The target is a DUF1819 family protein from Eubacteriales. Its binding site is a mostly helical surface, with hydrophobic side chains flanked by charged ones.

Target sequence: MMEYNAASVKFLLWHVETKETAKLLQEHSFDEIRRMVLEDNIYQQKSRERAQSEFSCIKKRLQALPEELIQKLIQSDIQTTKIITFIACMVTDRLLFELMYEVYRNKVHYGEENITDADLNIFMNDKRDQSEKMAGFSDLTIRKLKQNFCFLYQDWTCSVVFS

The starting design is a 92-residue minibinder: LLKALFRLFVELFDYHEEQPKSSGSSSPSSSDDPDDYYEKFVAYIYSLFSNGSNLDKIISKLEELEKNFPHPDDSEKRRAIRDPLRSLLKKN

Co-folded model of the target and the binder:
């Protein structure tokens, strides 16, 4: 069973950076790229902590992709890059996928495309009841996870509303 | 685009899970829960994209459908999107 990870909920799509990192992988190791991220700020983040967090996320996503998709990611236009990066997100972030599959999918089935704050609260409480790892997260961690889902609205192009 | 893509993958996965399994074929899971739909979804996605041509087919179809059906709320438009892509991908 793939485990939930609180750190992975700080995710944006980052498809531009994911593609550029994949290109760098053709000539560099992940360790070398990590130094470029932290020392040269190639992701243009506002802090070293954010740059490290983004690199860790992008590394995990790229490691989850088969080589054929890595090559396609490098060679393709922006729309294909978004598609491949989204595939990587779905196979590396269990909690996000389960939110979309259990909540968003049902909302769409009934003609509604927006997740409300109540929907998200119910989802999180259900997951805390079902998973010892989720039950072990503090209320602050759960609040940050919910805020990160809200923060991602534009990058995911999901009609998710956290009001 | 990503909403349409998510809907497509979920519909394909649900259709795949509704198909009869070959008898006598059961892969041991590293998870203790054989009904873990997330692990089944991940396995399905890797199976689907073990051949890069399926990605090209999906992208081409999504671009065509987004151009011809820009409002995904219509149930007939959703069926027109879903059914041809299911047929296209069955040849994988």
């Amino acid at each position: 069973m793939m485990e939930y990870n609180a750190a992975s909920v700080k995710f944006l799509l980052w498809h531009v950076e994911t593609k550029e990192t994949a290109k760098l992988l053709q000539e560099h190791s992940f360790d070398e790229i990590r130094r470029m991220v932290l020392e040269d700020n190639i992701y243009q983040q506002k802090s070293r902590e954010r740059a490290q967090s983004e690199f860790s996320c992008i590394k995990k996503r790229l490691q989850a992709l088969p080589e054929e998709l890595i090559q396609k990611l490098i060679q393709s236009d922006i729309q294909t890059t978004k598609i491949i990066t989204f595939i990587a997100c779905m196979v590396t972030d269990r909690l996000l996928f389960e939110l979309m599959y259990e909540v968003y999918r049902n909302k769409v089935h009934y003609g509604e495309e927006n997740i409300t704050d109540a929907d998200l609260n119910i989802f999180m409480n259900d997951k805390r009841d079902q998973s010892e790892k989720m039950a072990g997260f503090s209320d602050l961690t759960i609040r940050k996870l919910k805020q990160n889902f809200c923060f991602l609205y534009q990058d995911w192009t999901c009609s998710v509303v956290f009001s | 685009l990503l909403k349409a893509l998510f809907r497509l993958f979920v519909e394909l996965f649900d259709y795949h899970e509704e198909q009869p399994k070959s008898s006598g074929s059961s892969s041991p899971s590293s998870s203790d829960d054989p009904d873990d739909y997330y692990e089944k979804f991940v396995a399905y996605i890797y199976s689907l994209f073990s051949n890069g041509s399926n990605l090209d087919k999906i992208i081409s179809k999504l671009e065509e459908l987004e151009k011809n059906f820009p409002h995904p709320d219509d149930s007939e438009k959703r069926r027109a999107i879903r059914d041809p892509l299911r047929s296209l991908l069955k040849k994988n």

Nothing here is measured in a lab; every structure and outcome is a computed prediction. All changes are to the binder, and each trial builds on the running best, initially the starting design.

Trial 1, with R7K, Y37H and E39R, is likely a setback. K7 loses arginine's salt bridge to target E113. H37 still meets target F97 and Y101 but no longer reaches E98 or E102, and the binder shifts. Position 39 only grazes the target either way, so the shortened side chains are the likelier cause.

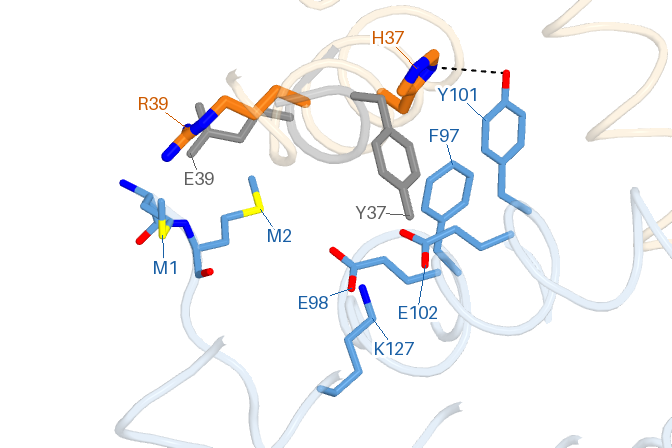
Y37H and E39R near target M2, F97, Y101 and E102, with old side chains gray, new ones orange and target residues blue. In every panel, a dashed line is a polar contact in that particular model; only those that persist from model to model count as bonds in the text.

Trial 2 makes V10L, S31Y and V42M, and the predicted grip loosens sharply, leaving no reliable bound model. S31 has no lasting contact, but V10 sits against target Y101 and R105, and V42 against M2 and V91. Longer side chains may crowd those spots.

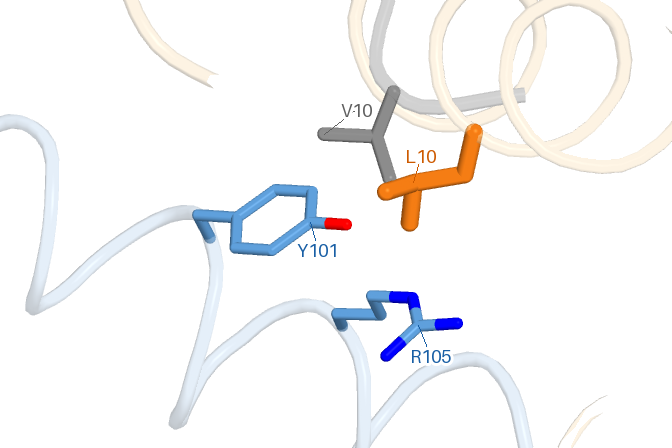
V10L beside target Y101 and R105.

In trial 3, the computed verdict on F9M, Y38R and V42N is reduced binding. M9 keeps target M90 but loses I87, while N42 sets a polar amide against V91. The original Y38 hydrogen-bonds to the target backbone at M90, V91 and T92; arginine loses those bonds, and the binder moves.

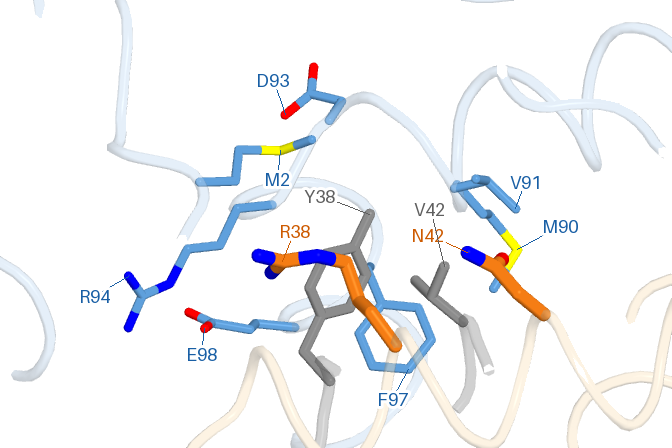
Y38R and V42N near target M2, M90, V91 and F97.

With trial 4's V10D, Y37M and F41Y in place, predicted engagement is far worse than the running best's. No dependable pose emerges. Aspartate puts a charge where valine covers target Y101, methionine removes a ring lying against F97 and Y101, and tyrosine brings a hydroxyl toward nonpolar M90 and F97. Any could be costly.

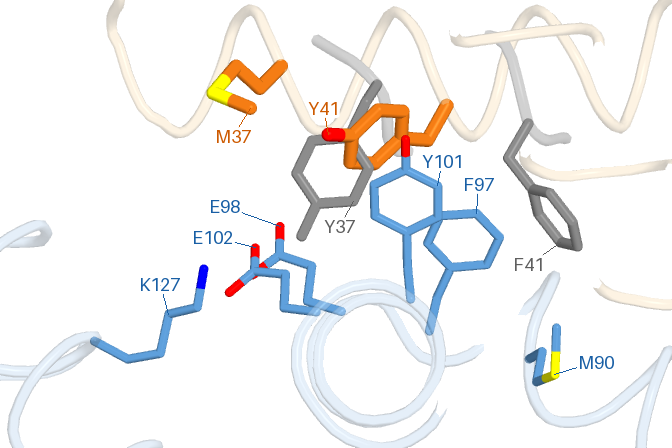
Y37M and F41Y by target M90, F97, Y101 and E102.

In trial 5's L1R, Y38E and L55Q variant, the modelled interaction is greatly weakened, with no convincing placement. L1 normally touches target Q79 and I83, and L55 meets L69, K72 and I84. Making both polar while removing the Y38 ring probably sacrifices too much hydrophobic contact.

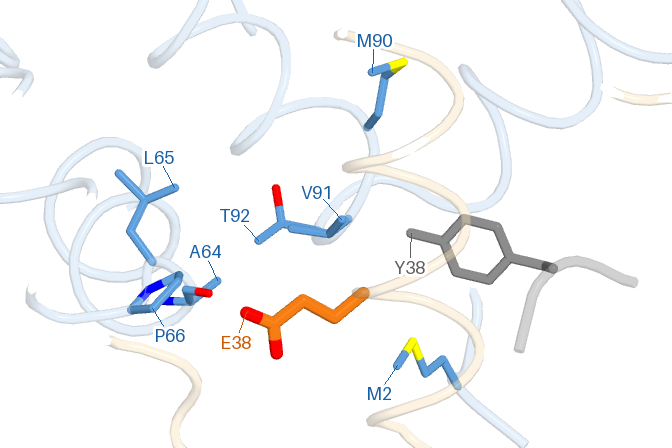
Y38E, overlaid on the earlier pose, with target M90, V91 and T92.

Trial 6, with F13P, Y38D and G52P, is likely a major setback, and its pose is unresolved. It removes the rings at target Y101 and F97, along with the backbone NH of G52, a residue that hydrogen-bonds to target E68. Prolines may also distort the binder's first and third helices.

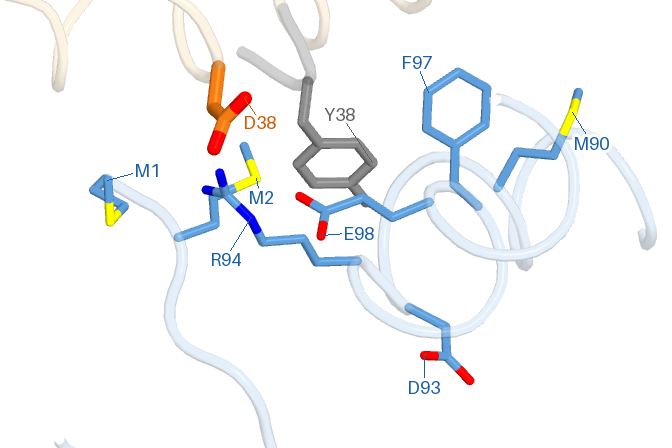
Y38D, overlaid on the earlier pose, near target M90, R94 and F97.

Trial 7 tries Y38S, G52H and I59N. The predicted grip is much looser, and the complex cannot be modelled with confidence. Serine keeps a hydroxyl but presumably cannot reach the target backbone as tyrosine does. Histidine adds bulk near target E68, and asparagine replaces a hydrophobic contact with T80 and I83.

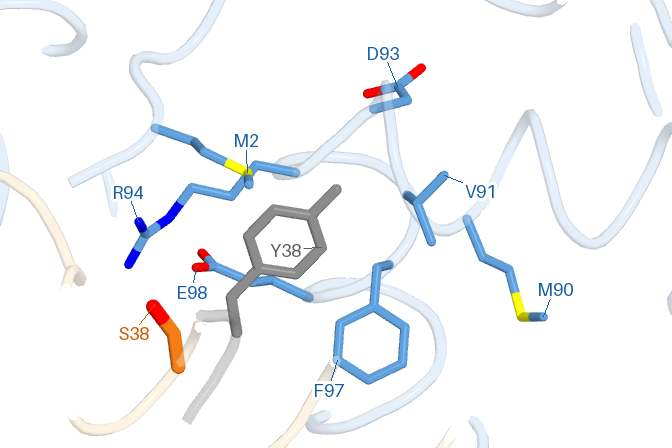
Y38S, overlaid on the earlier pose, near target M90, V91 and F97.

For trial 8's F6Y, V42K and D56S, the computed verdict is greatly reduced binding, without a trustworthy pose. F6 nestles among target F86, M90, F97, M100 and Y104, where a hydroxyl may be unwelcome. Lysine brings charge beside target V91, and serine gives up the salt bridge to K72.

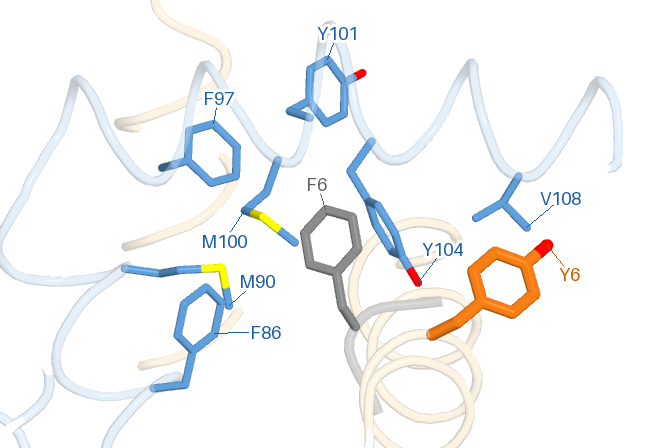
F6Y among target F86, M90, F97, M100 and Y104.

With F49M and S50A in trial 9, the target is predicted to be engaged far worse, and no clear pose forms. S50 merely brushes target E68, whereas F49 rests on L69 and I87. That makes losing the rigid ring the more plausible culprit.

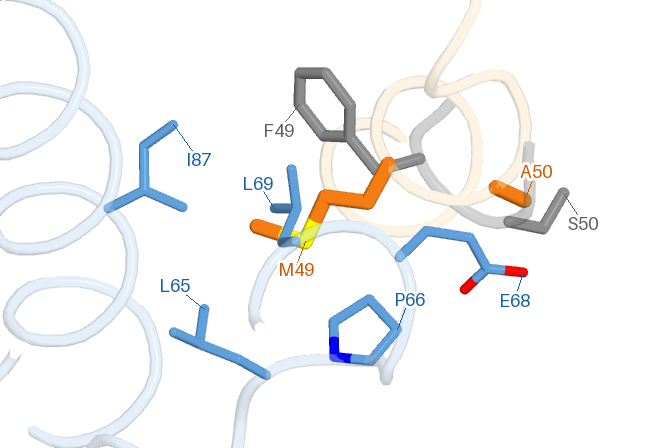
F49M and S50A near target E68, L69 and I87.

In trial 10's P34M, Y37F and Y46L variant, the modelled interaction is strengthened. M34 reaches target R94 and Y101, where proline has no steady contact. F37 loses the hydrogen bond to target E102 but stays against F97 and Y101. L46 trades a hydrogen bond to the backbone of target A64 for contact with V91, keeping P66.

Added nonpolar coverage may outweigh the lost bonds, though the binder also shifts and no change can be credited alone. All three carry forward as the running best.

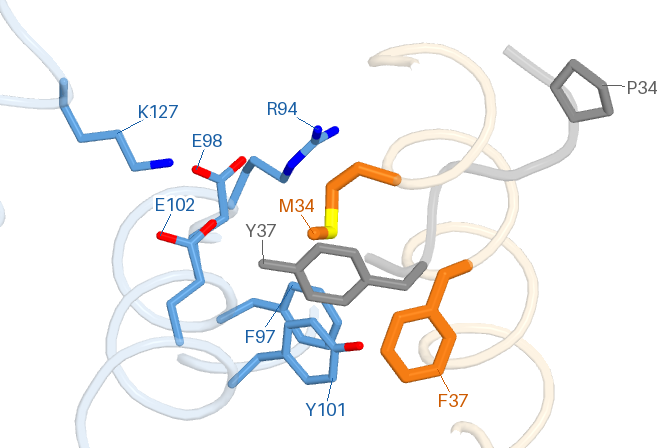
Y37F and P34M beside target R94, F97, Y101 and E102.

Trial 11, with L1V, F37H and G52R, is likely a large setback and yields no credible pose. Valine shortens the side chain at target Q79 and I83, and arginine replaces the glycine by E68. As in trial 1, histidine at 37 may be too small and polar for target F97 and Y101.

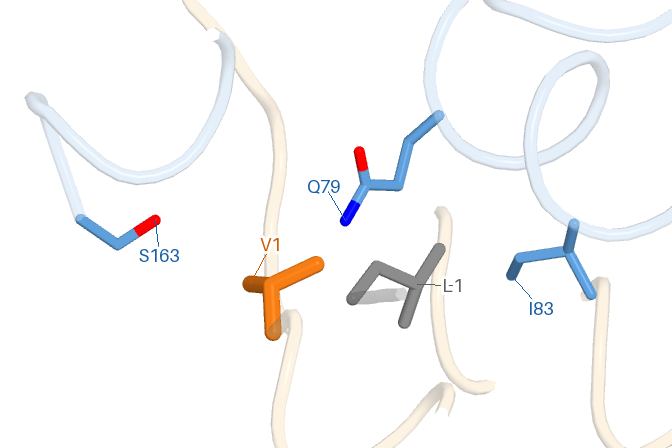
L1V near target Q79 and I83.

Trial 12 pairs S50A with L55F, and the predicted grip tightens. In the running best, L55 touches only target K72; phenylalanine also reaches L69, T80 and I84. Position 50 stays against target P66, so the ring filling that patch is the likelier explanation, though it is not tested alone. Elsewhere, binder R78 gains a salt bridge to target E113, and G52 loses its bond to E68. Both changes join the running best.

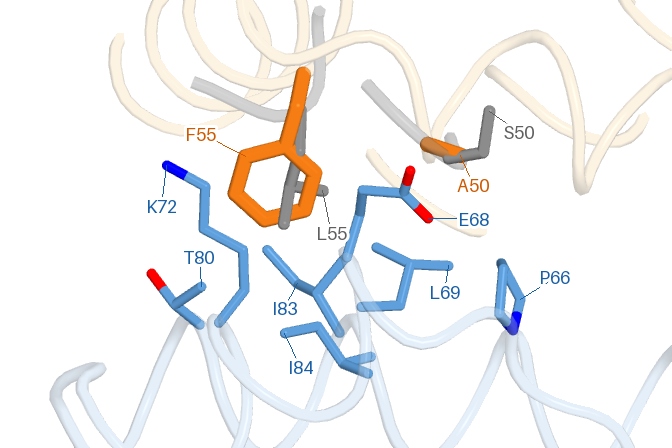
L55F and S50A with target P66, L69, K72, T80 and I84.

The computed verdict on trial 13's F6M, D35E and F49M is sharply reduced binding. M6 loses target F86 while picking up Y153 and T157, E35 loses aspartate's salt bridge to R94, and the binder shifts. M49 still touches target L69 and I87, but perhaps fits less snugly than a ring.

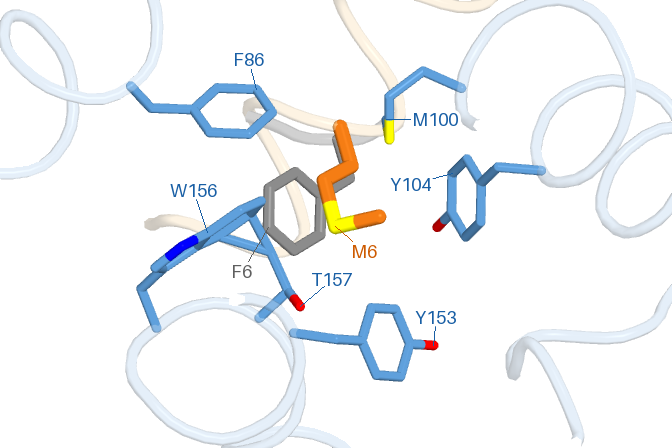
F6M among target F86, M100, Y104 and W156.

With trial 14's K3R and L5F in place, modelled engagement is far worse than the running best's. R3 gains a salt bridge to target E113, and F5 adds I87 to leucine's contacts with I83 and F86. However, binder R78 loses its bridge to E113, and L1 leaves target Q79. These exchanges do not readily explain so large a drop.

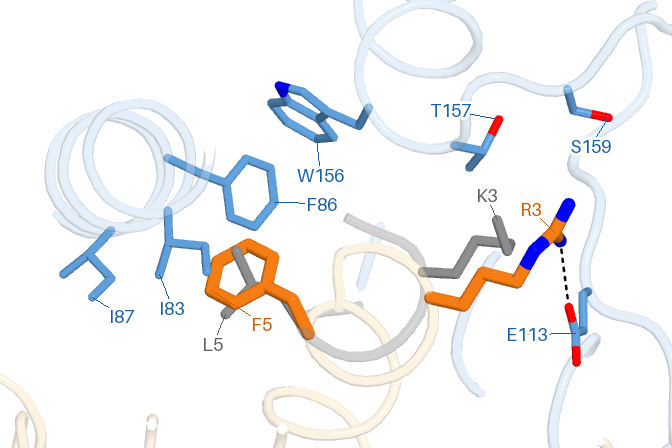
L5F and K3R near target I83, F86, I87 and E113.

In trial 15's D14W, Y38L and F55Y variant, the predicted interaction is severely weakened and the pose is uncertain. Tryptophan cannot replace D14's salt bridge to target R105, and leucine's side chain cannot make Y38's hydrogen bonds. Tyrosine at 55 adds a hydroxyl near target L69 and I84, which may also hurt.

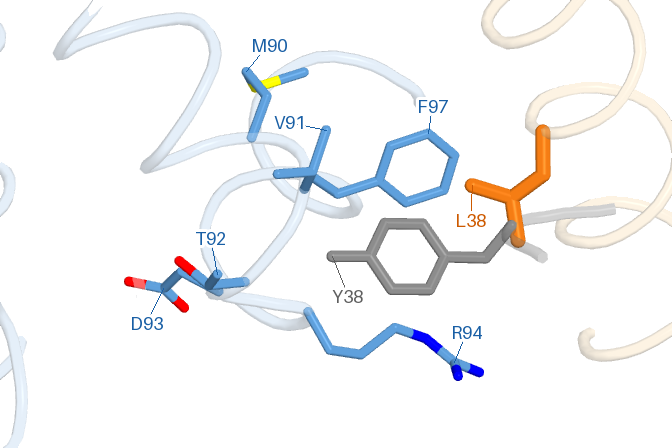
Y38L, overlaid on the earlier pose, by target M90, V91, T92 and F97.

Trial 16, with Y38R, F49M and R78F, is likely a serious setback. R38 keeps the hydrogen bond to the backbone of target V91 but loses those to M90 and T92. F78 forfeits the salt bridge to target E113. M49 again retains its neighbors, so the lost polar bonds offer the most visible explanation.

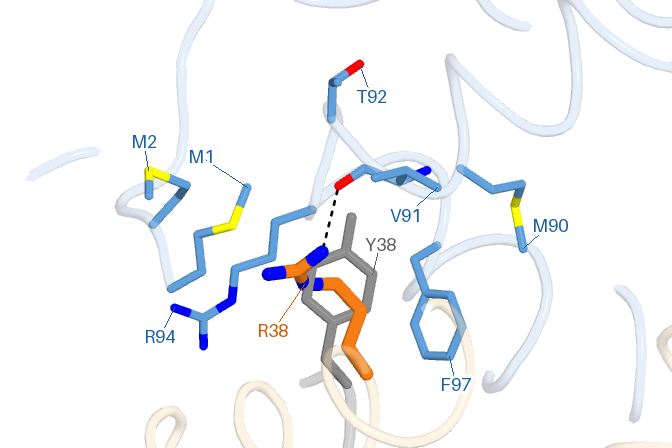
Y38R beside target M90, V91, T92, R94 and F97.

The best design overall comes from trial 12 and carries P34M, Y37F, Y46L, S50A and L55F. Its interface is confidently modelled, and it is predicted to bind far better than the start.

Final sequence: LLKALFRLFVELFDYHEEQPKSSGSSSPSSSDDMDDFYEKFVAYILSLFANGSNFDKIISKLEELEKNFPHPDDSEKRRAIRDPLRSLLKKN

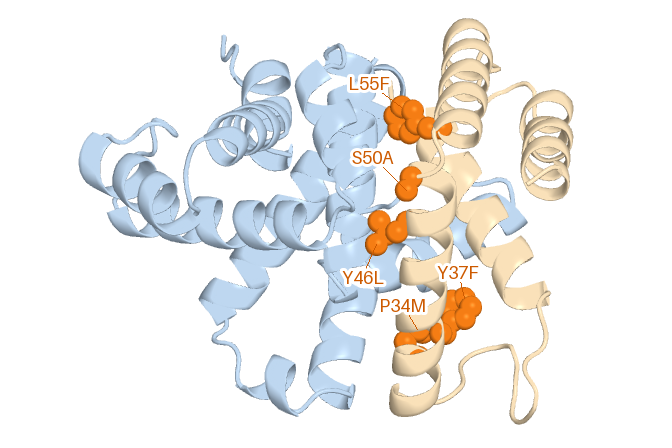
The final complex, with the target pale blue, the binder pale orange and changed side chains as orange spheres.

The predictions favor broad hydrophobic coverage of this target. That means phenylalanine at binder position 6 against target F86, M100 and Y104, at 13 and 37 against F97 and Y101, at 49 against L69 and I87, and at 55 against L69, T80 and I84. Methionine at 34, leucine at 46 and compact valines at 10 and 42 complete the surface.

They also favor tyrosine at 38, which combines ring contact with hydrogen bonds to the target backbone from M90 to T92. Around the edge, the best model pairs binder D14, D35 and D56 with target R105, R94 and K72 respectively, and binder R7 and R78 with E113.

Every variant that replaces binder Y38, G52 or V42, or carries F49M, is predicted to bind worse, so avoid those changes, along with added polarity on the hydrophobic face and prolines within helices. Since every trial combines changes, these position-by-position preferences remain inferences.